Biochemist: The target is UPF0102 protein PSPTO_4420 from Pseudomonas syringae pv. tomato.

Target sequence: MIPRSTRQQAGREAEAFALQFLQQQGLRLIEQNWLCKRGELDLVMLDGDTVVFVEVRYRRHCGWGGAVESVDFRKQGKLVTAAQLFLQQVSCWADYPCRFDVIAIEGSPGSFDGSTVPLNWIKSAFDS

Starting minibinder: NRRRGKGPPLRPAVVARAHIFARILWNIVRREYERTGNEDLIRAYEKFARQVDQAIEDGDLEAISQALLDLTKDLRAIQ

Predicted structure:
């Protein structure tokens, strides 16, 4: 078992909550925590005929979250590159349209046991 | 390489996806250019855009991936 920091554990719990939420919304899981040399994809979901790359952002408090606020356009570039490599390497999805969604979750670790956790699902978050 | 004619056309969804990715990367490049004034950012994006246009014309999905990797590398080196 690989040791994890408390922050890494909270991130994994938030991601599991996001996955459960999206599955309840009718999306199907394609891949989770897909890694390549150029980046990583948190969740890859299928929404009808569209492959959806979901970035899960976790914030412990309602105030300004430094780490979440500081991950911006550099992260977007890595996500786009990872998404393209995923579609190329996992060939059954190579001809599918895609989009990038963000799920922002706010709460304490261990509170991800129900539907009371604040969650904001931003569809097509990178198309502005 | 003329011996290797064009592959079959990429499907419309794949072309639309490449354009979505290019728009996202343009927004990144534009923001950095506005912050720094560094013309190398614009040149890097223009090279990328030509590579994507050529890859679409050739039906070459792997070339799109390579263009993305090259631009990401160029952007990281400029910062």

Structural biologist: Every structure and binding outcome here is predicted from a computed model of the interface, not measured.

Biochemist: What does E62D do to the binder?

Structural biologist: It is predicted to be harmless, but brings no gain. Glu62 in helix 3 rests against the target's Gln88, and the shorter aspartate hydrogen-bonds to it instead. The starting design remains the running best.

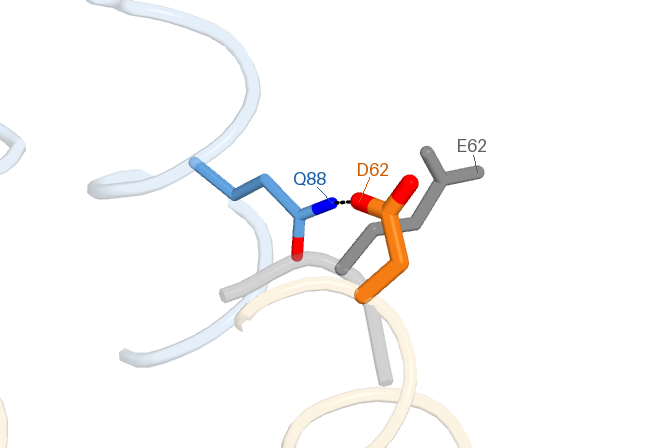
E62D beside target Gln88, with the old side chain gray, the new one orange and target residues blue. Throughout, dashed lines are the polar contacts of just the one model drawn; only those that persist from model to model count as bonds in the text.

Biochemist: What about R17L, in helix 1?

Structural biologist: Predicted affinity falls sharply. Arg17 lies against the target's Leu87 and Cys98 and hydrogen-bonds to the backbone of its Ala94 and Tyr96. A leucine side chain cannot make those bonds, and the variant has no reliable placement.

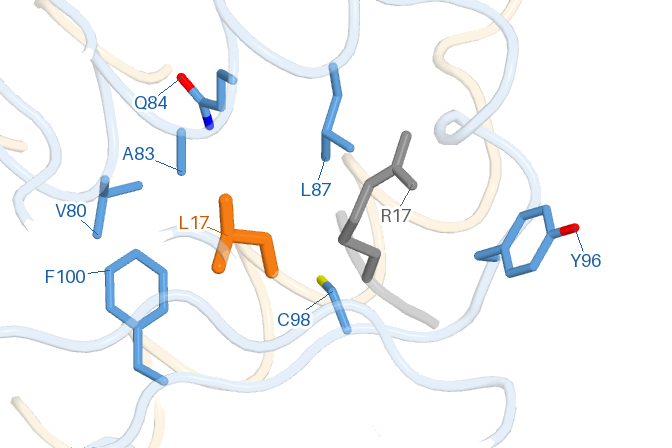
R17L among target residues including Leu87, Tyr96 and Cys98.

Biochemist: And an aromatic residue there, R17Y?

Structural biologist: It scores far below the running best, and its docking is uncertain. Tyrosine can donate a hydrogen bond, but its rigid ring probably cannot reproduce arginine's flexible reach to two backbone sites.

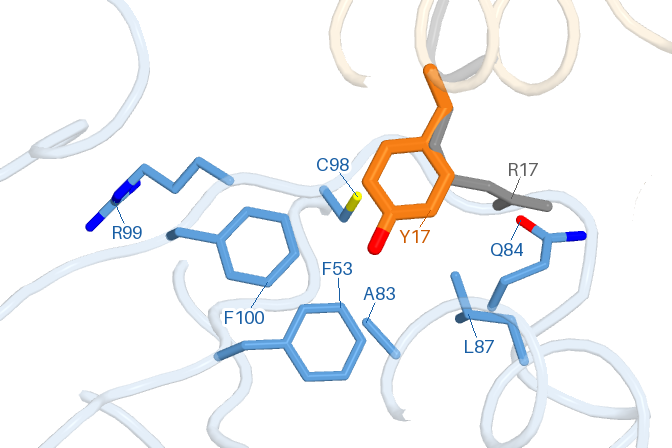
R17Y laid onto the earlier pose, near target Gln84, Leu87 and Cys98.

Biochemist: How does F21L fare?

Structural biologist: It is predicted to be very harmful. Phe21 in helix 1 nestles among the target's Val80, Gln84, Cys98 and Phe100. No trustworthy pose emerges with leucine, which may be too small to fill this largely hydrophobic patch.

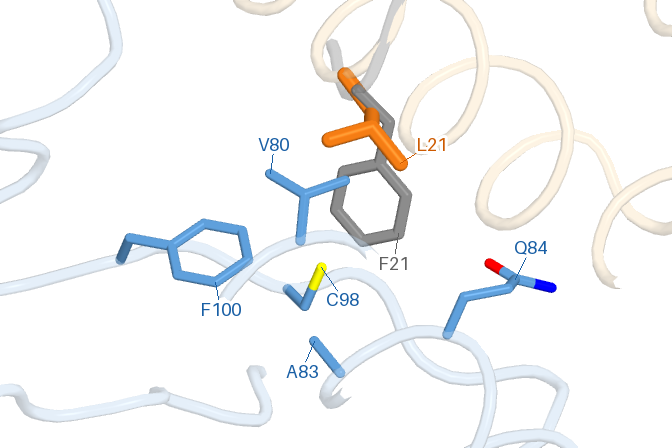
F21L laid onto the earlier pose, near target Val80, Cys98 and Phe100.

Biochemist: What if that position carries a charge, with F21E?

Structural biologist: Predicted affinity is much lower, with no dependable binding mode. Glutamate gives up the ring and would presumably pay heavily to shed water in such nonpolar surroundings.

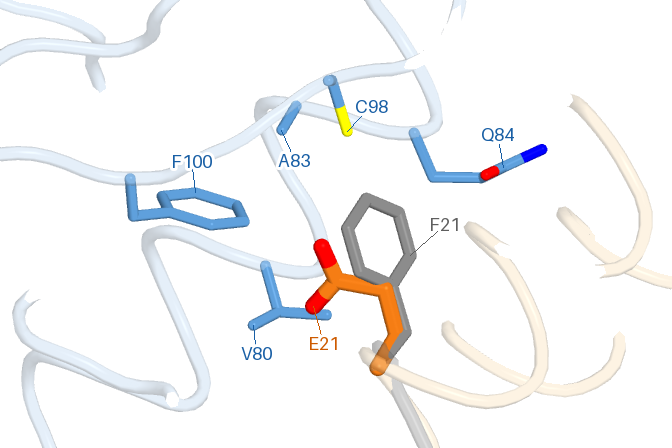
F21E superimposed on the earlier pose, with target Val80, Cys98 and Phe100.

Biochemist: A turn along the helix, what does I24F do?

Structural biologist: It is inferior by the score. Ile24 touches the target's Val80, Phe100 and Phe126. Phenylalanine is also hydrophobic, so bulk or shape may be the problem, though the pose is too uncertain to tell.

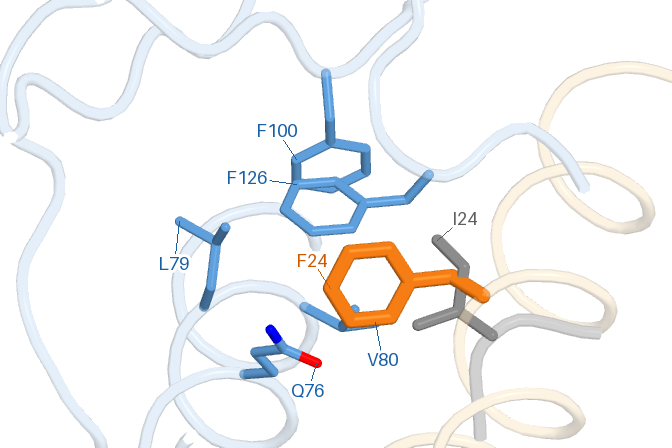
I24F among target residues including Val80, Phe100 and Phe126.

Biochemist: And I64H, in helix 3?

Structural biologist: Predicted affinity is about unchanged, so isoleucine stays. Either side chain only grazes the target's Gln84, which may explain the tolerance. Elsewhere, binder Gln79 loses its hydrogen bond to target Arg74.

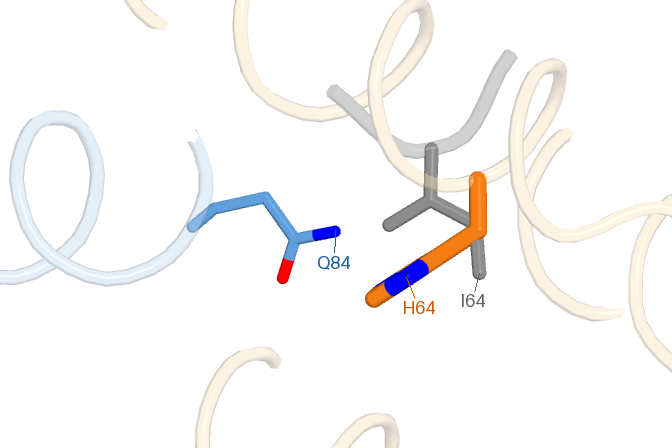
I64H next to target Gln84.

Biochemist: What happens with R17M?

Structural biologist: It scores far below the running best and cannot be placed with confidence. Methionine is long and flexible, so together with leucine and tyrosine it suggests that arginine's charged, hydrogen-bonding tip is what matters.

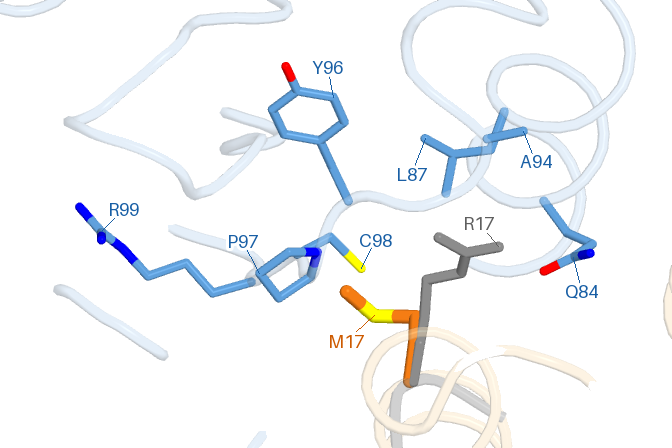
R17M laid onto the earlier pose, near target Leu87, Ala94 and Tyr96.

Biochemist: How about L68N, in helix 3?

Structural biologist: Predicted affinity rises, and this becomes the running best. Leu68 simply leans on the target's Gln84, while asparagine keeps that contact and adds a hydrogen bond. Pairing two amides plausibly outweighs the losses elsewhere, including the salt bridge from binder Arg11 to target Asp95.

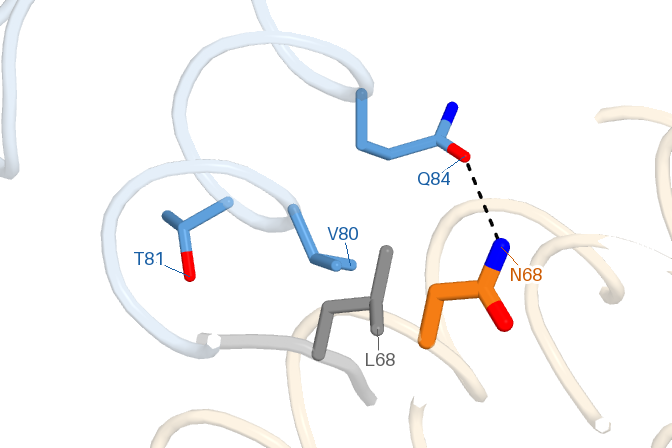
L68N with target Val80, Thr81 and Gln84.

Biochemist: With Asn68 in place, what does L61E do?

Structural biologist: It is predicted to be harmful. Leu61 in helix 3 skims the target's Ala94 and Asp95, whereas glutamate meets its Gln88. The binder shifts and its Arg17 loses the bond to the target's Tyr96 backbone, which may contribute.

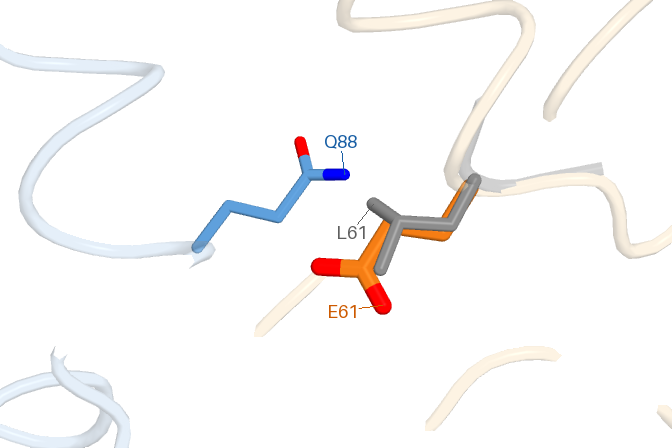
L61E near target Gln88, with the old binder laid onto the new pose.

Biochemist: And L61W?

Structural biologist: Predicted affinity falls steeply. Tryptophan also reaches target Gln88 in a shifted pose, and binder Ala13 and Val14 lose their respective contacts with target Pro97 and Asp95. Other contacts form, so the size of the drop is not clearly explained.

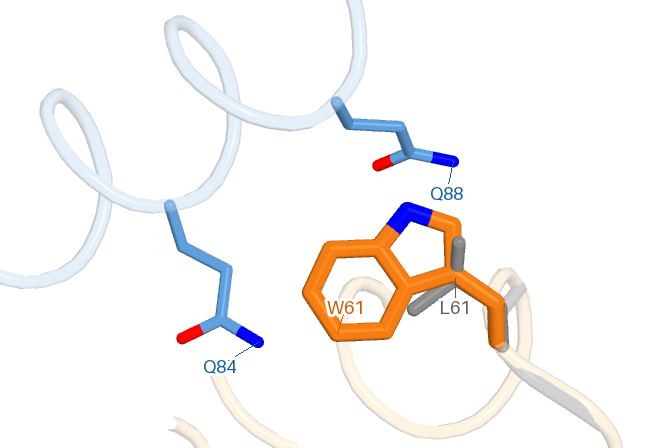
L61W near target Gln84 and Gln88, with the old binder laid onto the new pose.

Biochemist: What about R11S and I28M together?

Structural biologist: The pair is far inferior by the score. In the binder's loop, Ser11 hydrogen-bonds to target Asp95, whose backbone Arg11 had bonded. In helix 1, Met28 keeps isoleucine's contacts with target Phe73 and Gln76 and adds Gly77. Binder Ser65 lets go of target Gln84, but neither mutation can be blamed alone.

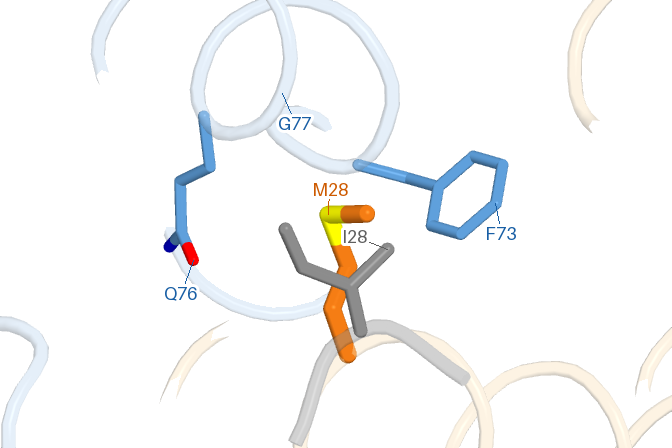
I28M with target Phe73, Gln76 and Gly77.

Biochemist: And N27I with R76Q?

Structural biologist: This variant scores below the running best. Asn27 in helix 1 hydrogen-bonds to the backbone of target Phe126 and Ser128, while isoleucine merely touches Ser128. Position 76 in helix 3 trades target Arg38 for Arg74, and the pose moves. The lost bonds could be the cost, though the two effects are not separated.

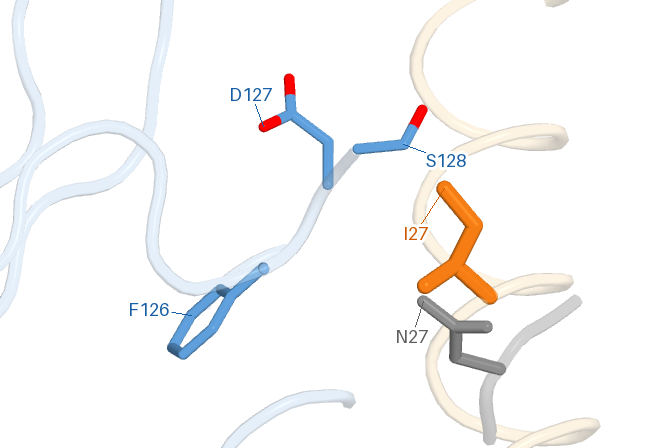
N27I beside target Phe126, Asp127 and Ser128.

Biochemist: What does R76D do by itself?

Structural biologist: It is predicted to be helpful and is carried forward. Arg76 sits against the target's Arg38, positive beside positive. As the binder repositions, aspartate forms a salt bridge with target Lys78. Replacing repulsion with attraction at this basic patch is the likely benefit.

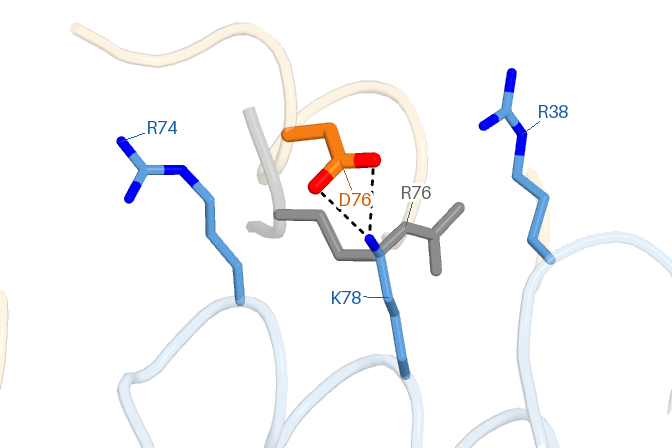
R76D with target Arg38, Arg74 and Lys78, the old binder laid onto the new pose.

Biochemist: On that background, how do I20H and L61E fare?

Structural biologist: Predicted affinity is higher, and both join the running best. Ile20 in helix 1 has no steady partner, while histidine brushes the target's Cys98 and Asp127. Position 61 touches target Gln88 before and after, and binder Arg17 gains a hydrogen bond to target Gln84. L61E alone scores lower on the earlier background, but neither mutation is isolated on this one.

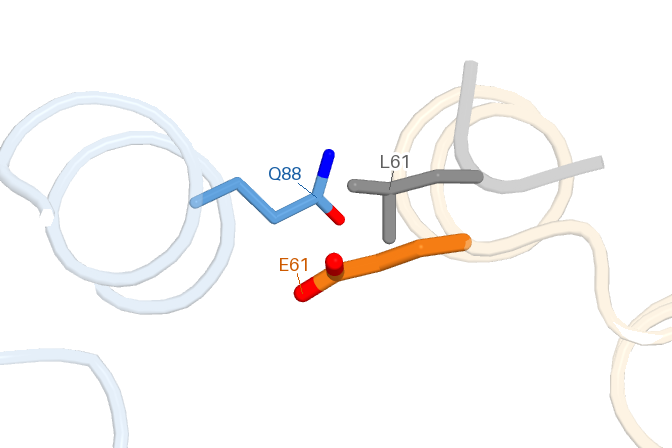
L61E beside target Gln88.

Biochemist: What about A13K combined with the reversal E61L?

Structural biologist: It scores level with the running best, so neither is kept. Position 13 in helix 1 still contacts target Asp95, and position 61 still contacts target Gln88. This hints that Glu61 is dispensable, although Lys13 could be masking its loss.

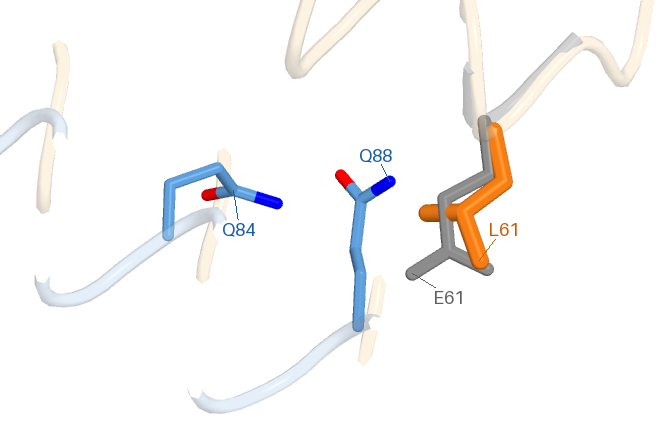
E61L with target Gln84 and Gln88.

Biochemist: How does T72R turn out?

Structural biologist: Predicted affinity falls. Thr72 in helix 3 hydrogen-bonds to the target's Thr81 and lies against its Arg38 and Lys78. Arginine touches target Gly77 and Lys78 but loses that bond, and its positive charge probably suits this basic surface poorly.

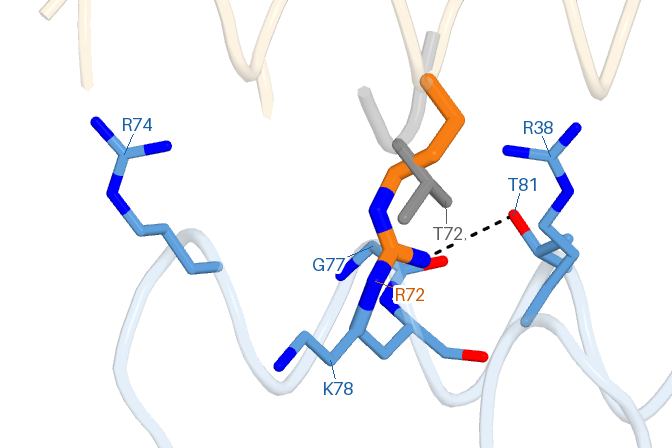
T72R among target residues including Arg38, Lys78 and Thr81.

Biochemist: And L25V with R30E, both in helix 1?

Structural biologist: Together they are predicted to be harmless, but are not adopted. Valine retains only a trace of Leu25's contact with target Val80, and glutamate drops Arg30's hydrogen bond to the target's Ser128 backbone. Both contacts therefore look secondary.

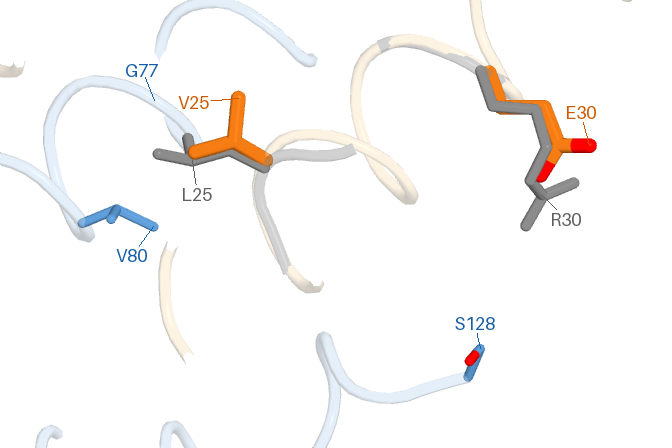
L25V and R30E with target Gly77, Val80 and Ser128.

Biochemist: Which design ranks highest overall?

Structural biologist: The one carrying I20H, L61E, L68N and R76D, whose predicted affinity is far higher than the start's and whose interface is modelled with confidence.

Its sequence: NRRRGKGPPLRPAVVARAHHFARILWNIVRREYERTGNEDLIRAYEKFARQVDQAIEDGDEEAISQANLDLTKDLDAIQ

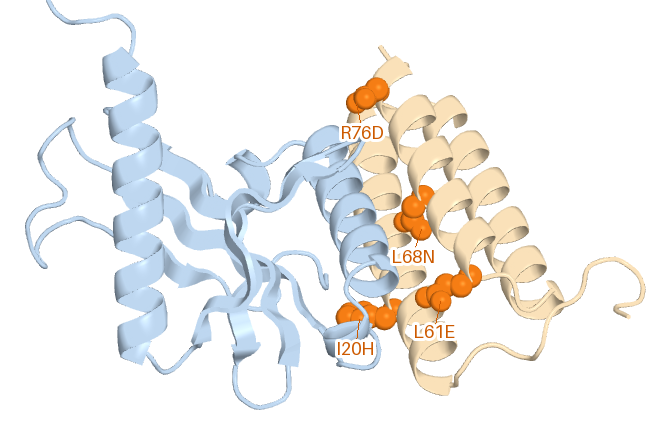
The whole final complex, target pale blue and binder pale orange, with side chains that differ from the start as orange spheres.

Biochemist: So what does this target want from a binder?

Structural biologist: The predictions favor two anchors in helix 1: arginine at 17, reaching the target's backbone at Ala94, and phenylalanine at 21, covering its Val80, Cys98 and Phe100. Beside them, position 24 does better with isoleucine than with a bulkier ring.

In helix 3 they favor polar partners: asparagine at 68 against the target's Thr81 and Gln84, threonine at 72 bonding to its Thr81, and aspartate at 76 pairing with its Lys78. Binder His20 and Glu61 are supported only as a pair, while positions 25, 30, 62 and 64 tolerate the changes tried.

They disfavor replacing either anchor, putting tryptophan at 61, or pointing positive charge at the target's Arg38 and Lys78.